The target was an archaeal DNA polymerase beta domain protein region.

Target sequence: MPRKTLVDLEIERAGEWRKYFEKTFFYLEKIKSIIKKHDPNARVLLFGSYVRGELRPDSDIDVLIITILGRDSSQRMKLRVEIAREIGDVTPFEIHIVSPEEYEEWYKKFIDEYFEV

Starting minibinder sequence: MKASEMSDRDLYTLSAKLKRLVRRNPAALREIQAAFGESENKGIQLLLEFLQFGASAEALSKFMRVFIDDNPGSEEAEAFMQRLQEVVRRDEQ

Here is the predicted structure of the unmutated complex.
Amino acid sequence: MPRKTLVDLEIERAGEWRKYFEKTFFYLEKIKSIIKKHDPNARVLLFGSYVRGELRPDSDIDVLIITILGRDSSQRMKLRVEIAREIGDVTPFEIHIVSPEEYEEWYKKFIDEYFEV
Amino acid sequence: MKASEMSDRDLYTLSAKLKRLVRRNPAALREIQAAFGESENKGIQLLLEFLQFGASAEALSKFMRVFIDDNPGSEEAEAFMQRLQEVVRRDEQ
């Protein structure tokens, strides 16, 4: 086998990601601080399997950022770069940056339980 | 498989496979973007964002369900879902 399997990569990722699961809210507060600097009215929601307490070693942590800056794709990209600079670019956080309109029209339909950070 | 016939488990399985595929092989995402990146369908544009910037398999699969239900009978939505399945199927060979 000349390359690692998907299972091998998932095992390595789980080991590298342990700190994010141990200090989840530390990193979420860093993310919120970055976003609020640009949009004080932004909301940061935690949803998905983390909120339901159903984490696995390969689980992701779904984060929804609702901000007026989400209306502009270049602003979304700048926020993503700033977040990656602060917490790393390979993390279990799956970050969704959306406008208030996108939240109301699409995301709200499938997000049931969430925690507001 | 037709989008309307996909169970929630089928959507989760597809989402999990897509997530892994796109992460390790960015060319797969670029193929999908080349075919659908100019679409005026908002659901397609949001799904492309999920694939580009990440989502859990759970979030992606739930969004796919909303997308399918909002696009009954749409040929473009069906083509999009078929392309996602095709890209995954091709990678598994």

All structures here were modeled, so every effect on binding is a prediction rather than a measurement.

## Position 63

Phe63→Val was predicted to impair binding severely. From binder helix 4, the phenylalanine had rested against target Trp106 and Phe110, whereas the mutant could not be placed reliably on the target. Valine was probably too short to cover these aromatic rings.

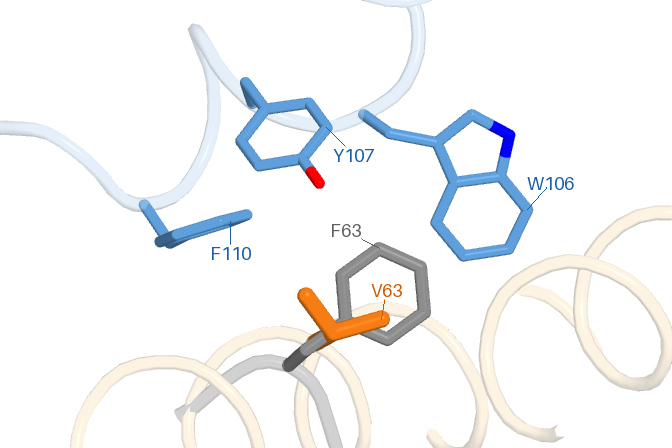
Phe63→Val, with the old side chain in gray, the new one in orange, and target Trp106, Tyr107 and Phe110 in blue. Dashes in these pictures mark polar contacts in a single prediction; only those that persist from model to model count as bonds in the text.

## Positions 30 and 42

Predicted binding was impaired by Arg30→Gln + Lys42→Arg. Position 30, in helix 2, made no lasting target contact with either residue. In helix 3, Arg42 kept the salt bridge to target Glu102, but lost lysine's packing against Glu102 and Trp106 and approached target Arg76. Poorer packing and charge repulsion may have contributed, although neither mutation was tested alone.

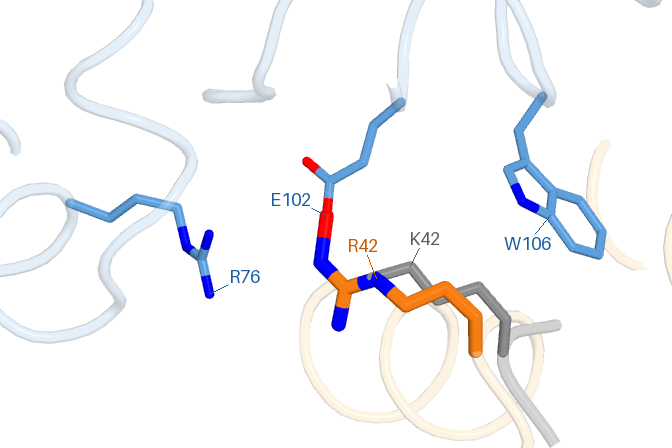
Lys42→Arg beside target Arg76, Glu102 and Trp106.

## Positions 50 and 59

Phe50→Met + Ala59→Phe was predicted to improve binding, and this mutant became the parent sequence. Met50, in helix 3, stayed against target Tyr107 but gave up His96. Phe59, in helix 4, extended alanine's contact with target Phe47 to His96, Tyr107 and Phe110. The redistributed packing may have outweighed the loss of polar bonds from binder Lys19 and Ala55 to target Glu94, and from binder Ser56 to target Asp62.

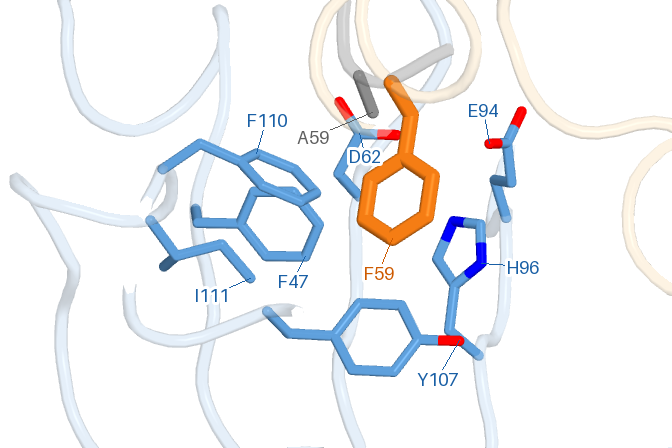
Ala59→Phe among target Phe47, His96, Tyr107 and Phe110.

## Positions 62 and 70

Together in helix 4, Lys62→Ile + Asp70→Asn were predicted to impair binding greatly. Ile62 still touched target Phe110 and removed a positive charge near Arg52. Asn70 remained against target Trp106 but lost the salt bridge to Lys109, with which binder Val66 also lost contact. Restored contacts from binder Lys42 to target Trp106 and from binder Ala55 to target Glu94 apparently did not compensate.

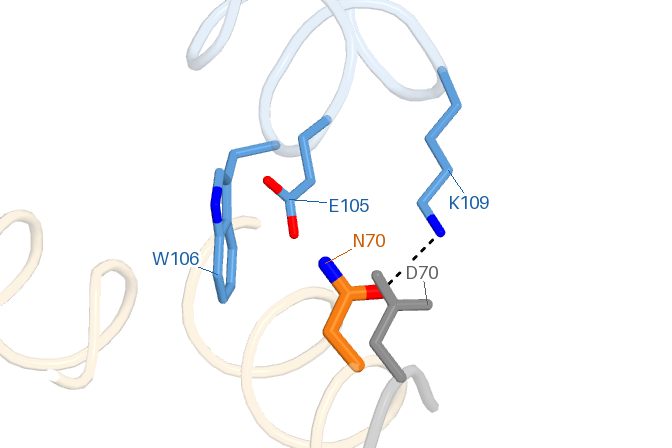
Asp70→Asn near target Glu105, Trp106 and Lys109.

## Positions 50 and 59 again

The mutant Met50→Ser + Phe59→Tyr was predicted to impair binding sharply. The parent sequence had covered target Tyr107 with both residues, and Phe47, His96 and Phe110 with its phenylalanine, but the mutant gave no dependable complex. Shortening one side chain and bringing hydroxyl groups into this aromatic patch probably suited it poorly.

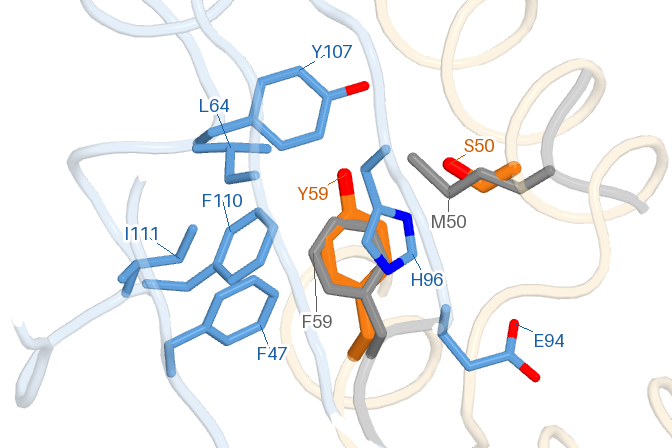
Met50→Ser + Phe59→Tyr with target Phe47, His96, Tyr107 and Phe110.

## Position 62

On its own, Lys62→Ile was predicted to impair binding heavily, leaving the binder's placement uncertain. This mutation could therefore do harm without Asp70→Asn. Lysine had lain against target Phe110, close to the similarly charged Arg52, and these contacts did not explain the size of the loss. Removing an apparent repulsion was no guarantee of a gain.

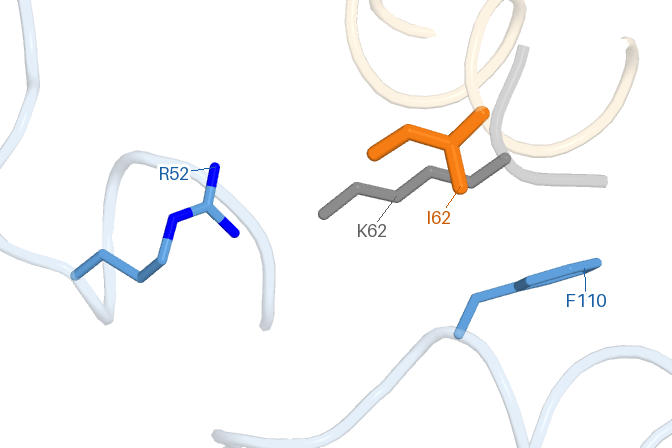
Lys62→Ile beside target Arg52 and Phe110.

## Positions 49 and 66

With Glu49→Trp + Val66→Tyr, predicted binding was greatly impaired. Glu49, in helix 3, had paired with target Arg76, while Val66, in helix 4, had nestled against target Trp106 and Lys109. No convincing bound arrangement remained, perhaps because of the missing charge, the added bulk, or both.

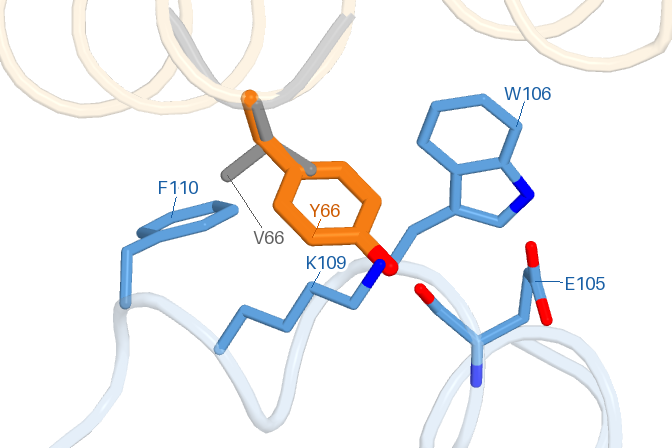
Val66→Tyr, overlaid on the parent sequence's pose, near target Trp106, Lys109 and Phe110.

## Positions 19 and 70

Lys19→Arg + Asp70→Ser was predicted to improve binding, and both mutations were carried forward. In helix 1, lysine's salt bridge to target Asp60 gave way to a glancing contact from arginine. Ser70 stayed against target Trp106 without the salt bridge to Lys109. These contacts did not explain the gain, but showed that the Lys109 charge pair was dispensable here.

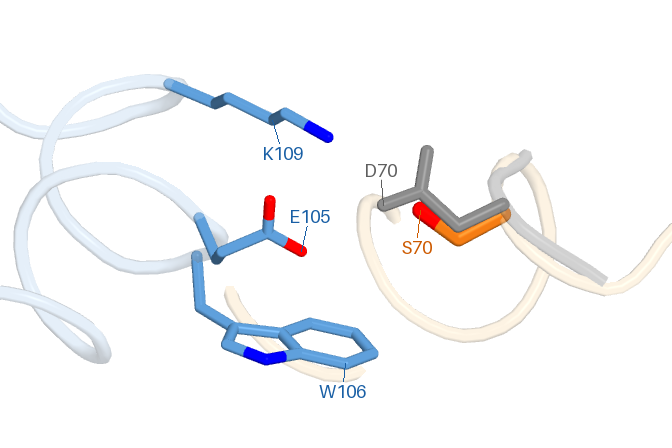
Asp70→Ser near target Glu105, Trp106 and Lys109.

## Position 66

Val66→Leu was predicted to impair binding strongly. Leucine met the same target residues as valine, namely Trp106, Lys109 and Phe110, but a backbone hydrogen bond between binder Ser56 and target Glu94 disappeared. The longer side chain may have nudged the binder out of position, suggesting little spare room at this site.

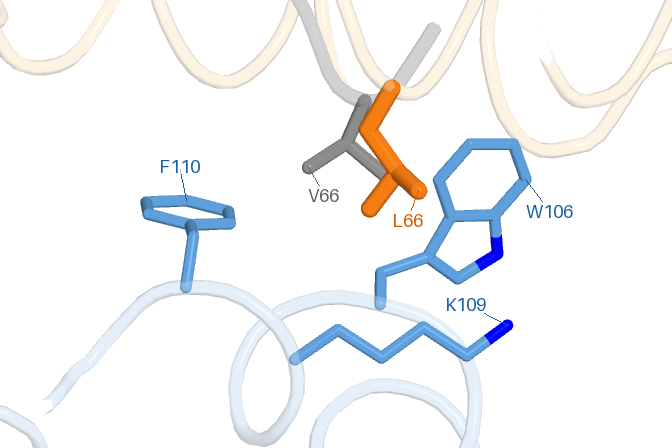
Val66→Leu against target Trp106, Lys109 and Phe110.

## Position 59

The reversion Phe59→Ala was predicted to improve binding and entered the parent sequence. Alanine retained contact with target Phe47 while relinquishing His96, Tyr107 and Phe110. Binder Ser56 lost its backbone hydrogen bond to target Glu94, but salt bridges formed from binder Arg19 to target Asp60 and Glu94, and from binder Arg23 to Glu94. The smaller residue may have let helix 1 settle against these acidic groups. Phe59 had arrived in a favorable pair, yet in this background its broader packing was no net advantage.

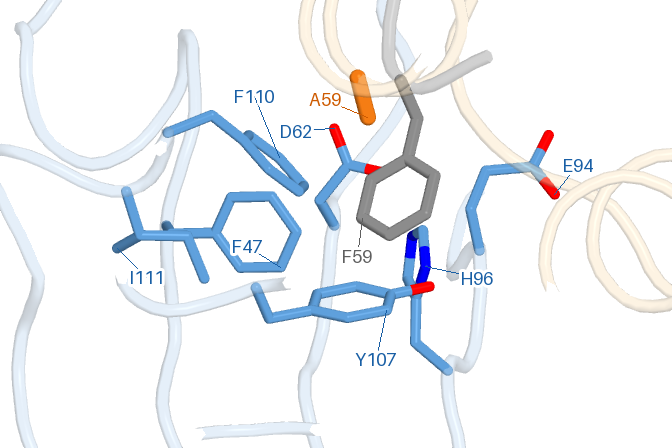
Phe59→Ala among target Phe47, Glu94, His96, Tyr107 and Phe110.

## Positions 19 and 66

Combining Arg19→Lys + Val66→Lys was predicted to impair binding drastically, and no trustworthy complex emerged. Arg19 had bridged target Asp60 and Glu94, and Val66 had touched target Trp106, Lys109 and Phe110. Because earlier designs accommodated Lys19, the likelier, though unproven, cause was the long, positive Lys66 beside target Lys109.

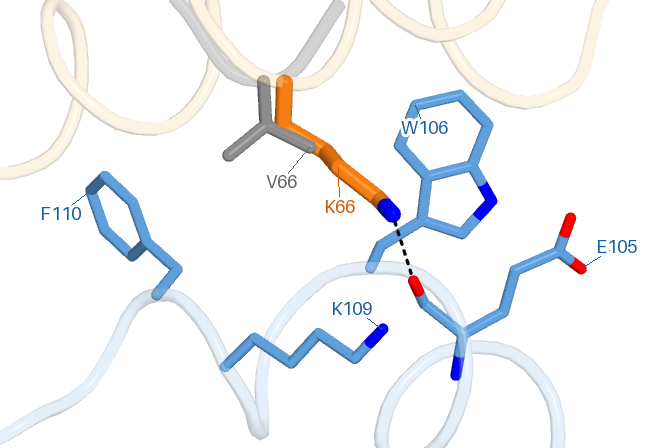
Val66→Lys near target Trp106, Lys109 and Phe110.

## Positions 43 and 56

Gly43→Tyr + Ser56→Asn severely impaired predicted binding, leaving the interface unresolved. Gly43, in helix 3, had only grazed target Trp106, while the loop residue Ser56 had touched target Asp60 and hydrogen-bonded to Asp62. Tyrosine may have crowded the helix contact, or asparagine may have upset the loop's hydrogen-bond geometry.

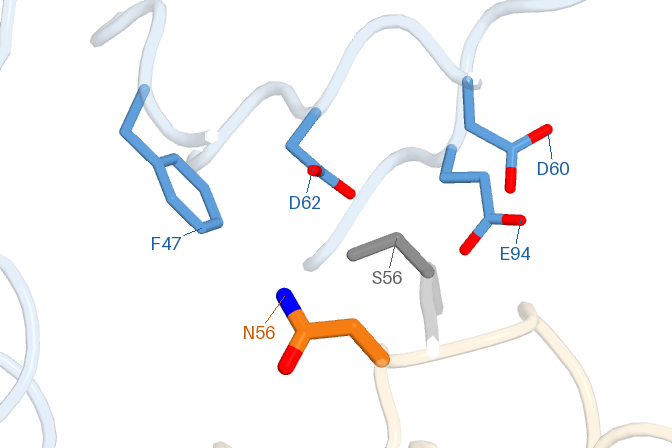
Ser56→Asn with target Phe47, Asp60, Asp62 and Glu94.

## Positions 59 and 63

The pair Ala59→Gln + Phe63→Thr was predicted to impair binding greatly. Alanine had sat against target Phe47, and phenylalanine against Trp106, Tyr107 and Phe110. The mutant had no well-defined placement, plausibly because polar side chains replaced nonpolar ones facing these rings.

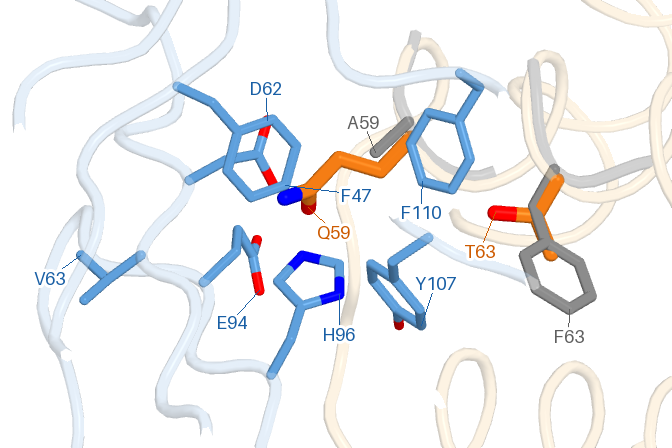
Ala59→Gln + Phe63→Thr, overlaid on the parent sequence's pose, with target Phe47, His96, Tyr107 and Phe110.

## Positions 49 and 54

For Glu49→Trp + Gly54→Tyr, the prediction was heavily impaired binding, with no reliable bound structure. Glu49 had formed salt bridges with target Arg76 and Arg80, and the loop residue Gly54 had skimmed target Glu94, Ile95 and His96. Tryptophan could not replace that charge, and tyrosine may not have fitted the loop. Neither mutant containing Trp49 isolated its effect.

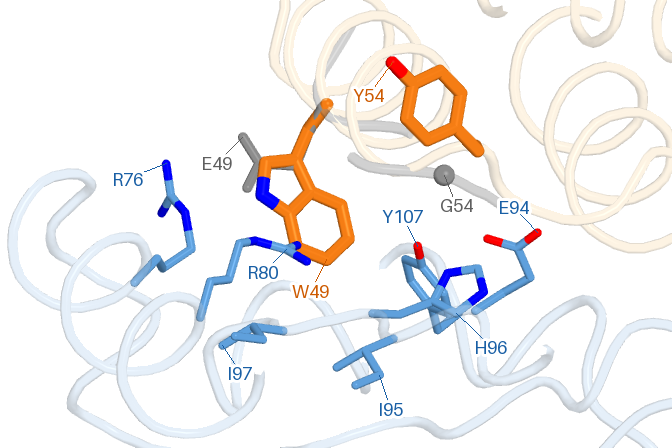
Glu49→Trp + Gly54→Tyr, overlaid on the parent sequence's pose, near target Arg76, Arg80, Glu94, Ile95 and His96.

## Position 23

Arg23→Lys was predicted to leave binding essentially unchanged, and the parent sequence kept arginine. Both residues formed a salt bridge from helix 1 to target Glu94, suggesting that either positive side chain could serve.

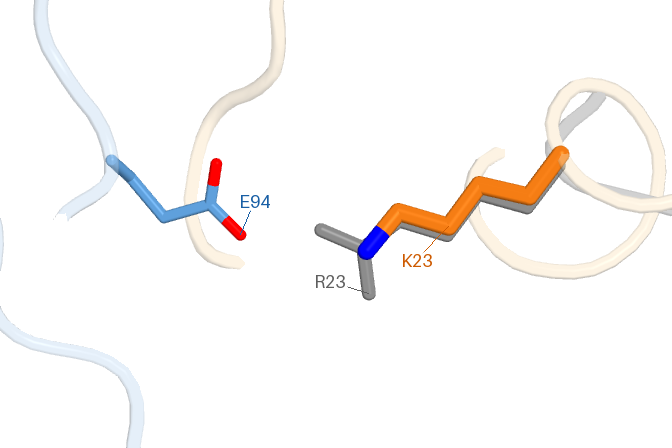
Arg23→Lys beside target Glu94.

## Positions 46 and 53

In helix 3, Leu46→Pro + Phe53→Trp was predicted to impair binding severely. Leucine had lain against target Glu102 and Trp106, and phenylalanine against Met77 and Arg80, but the mutant's contacts could not be assigned with confidence. Proline may have distorted the helix, and tryptophan may have been too large.

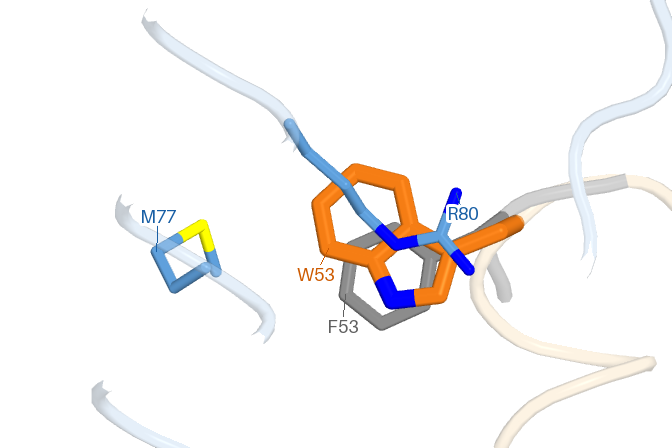
Phe53→Trp beside target Met77 and Arg80.

## The resulting design

The best design carried Lys19→Arg + Phe50→Met + Asp70→Ser. Its interface was modeled with confidence, and the mutations together were predicted to improve binding greatly over the start.

Final sequence: MKASEMSDRDLYTLSAKLRRLVRRNPAALREIQAAFGESENKGIQLLLEMLQFGASAEALSKFMRVFIDSNPGSEEAEAFMQRLQEVVRRDEQ

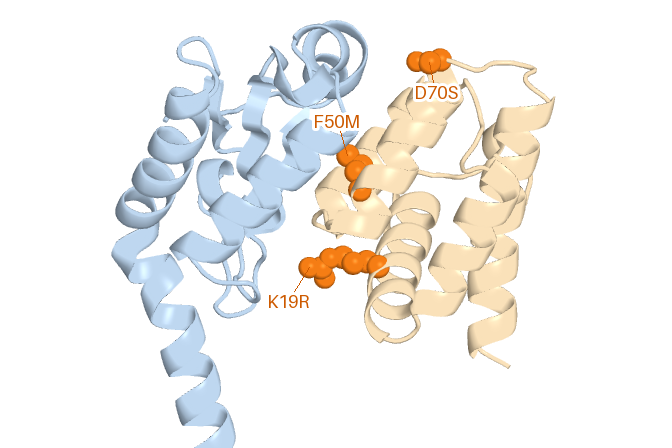
The final complex, with the target in pale blue, the binder in pale orange, and the side chains from Lys19→Arg + Phe50→Met + Asp70→Ser as orange spheres.

## What the predictions favored

The predictions favored closely fitted nonpolar side chains over the target's aromatic surface of Phe47, Trp106, Tyr107 and Phe110. The binder supplied a large ring at Phe63, aliphatic chains at Leu46 and Met50, and compact residues at Ala59 and Val66, with Phe67 and Ser70 also touching target Trp106. Binder Phe53 covered target Met77 and Arg80. Single mutations supported phenylalanine over valine at 63, alanine over phenylalanine at 59, valine over leucine at 66, and lysine over isoleucine at 62.

Around this core, the favored design matched the target's charges. Binder Arg19 and a positive residue at 23 faced the acidic patch of target Asp60 and Glu94, and binder Lys42 paired with target Glu102. Binder Glu49 met target Arg76 and Arg80, and binder Glu58 met target Arg52. The binder's small loop residues Ala55 and Ser56 hydrogen-bonded to target Glu94 and Asp62, respectively.

The clearest changes to avoid were shrinking Phe63, enlarging Val66 and replacing Lys62 with isoleucine. Paired mutations argued more tentatively against polar residues at 50, 59 and 63, added bulk at 43, 49, 53, 54 and 56, arginine at 42, and proline within helix 3.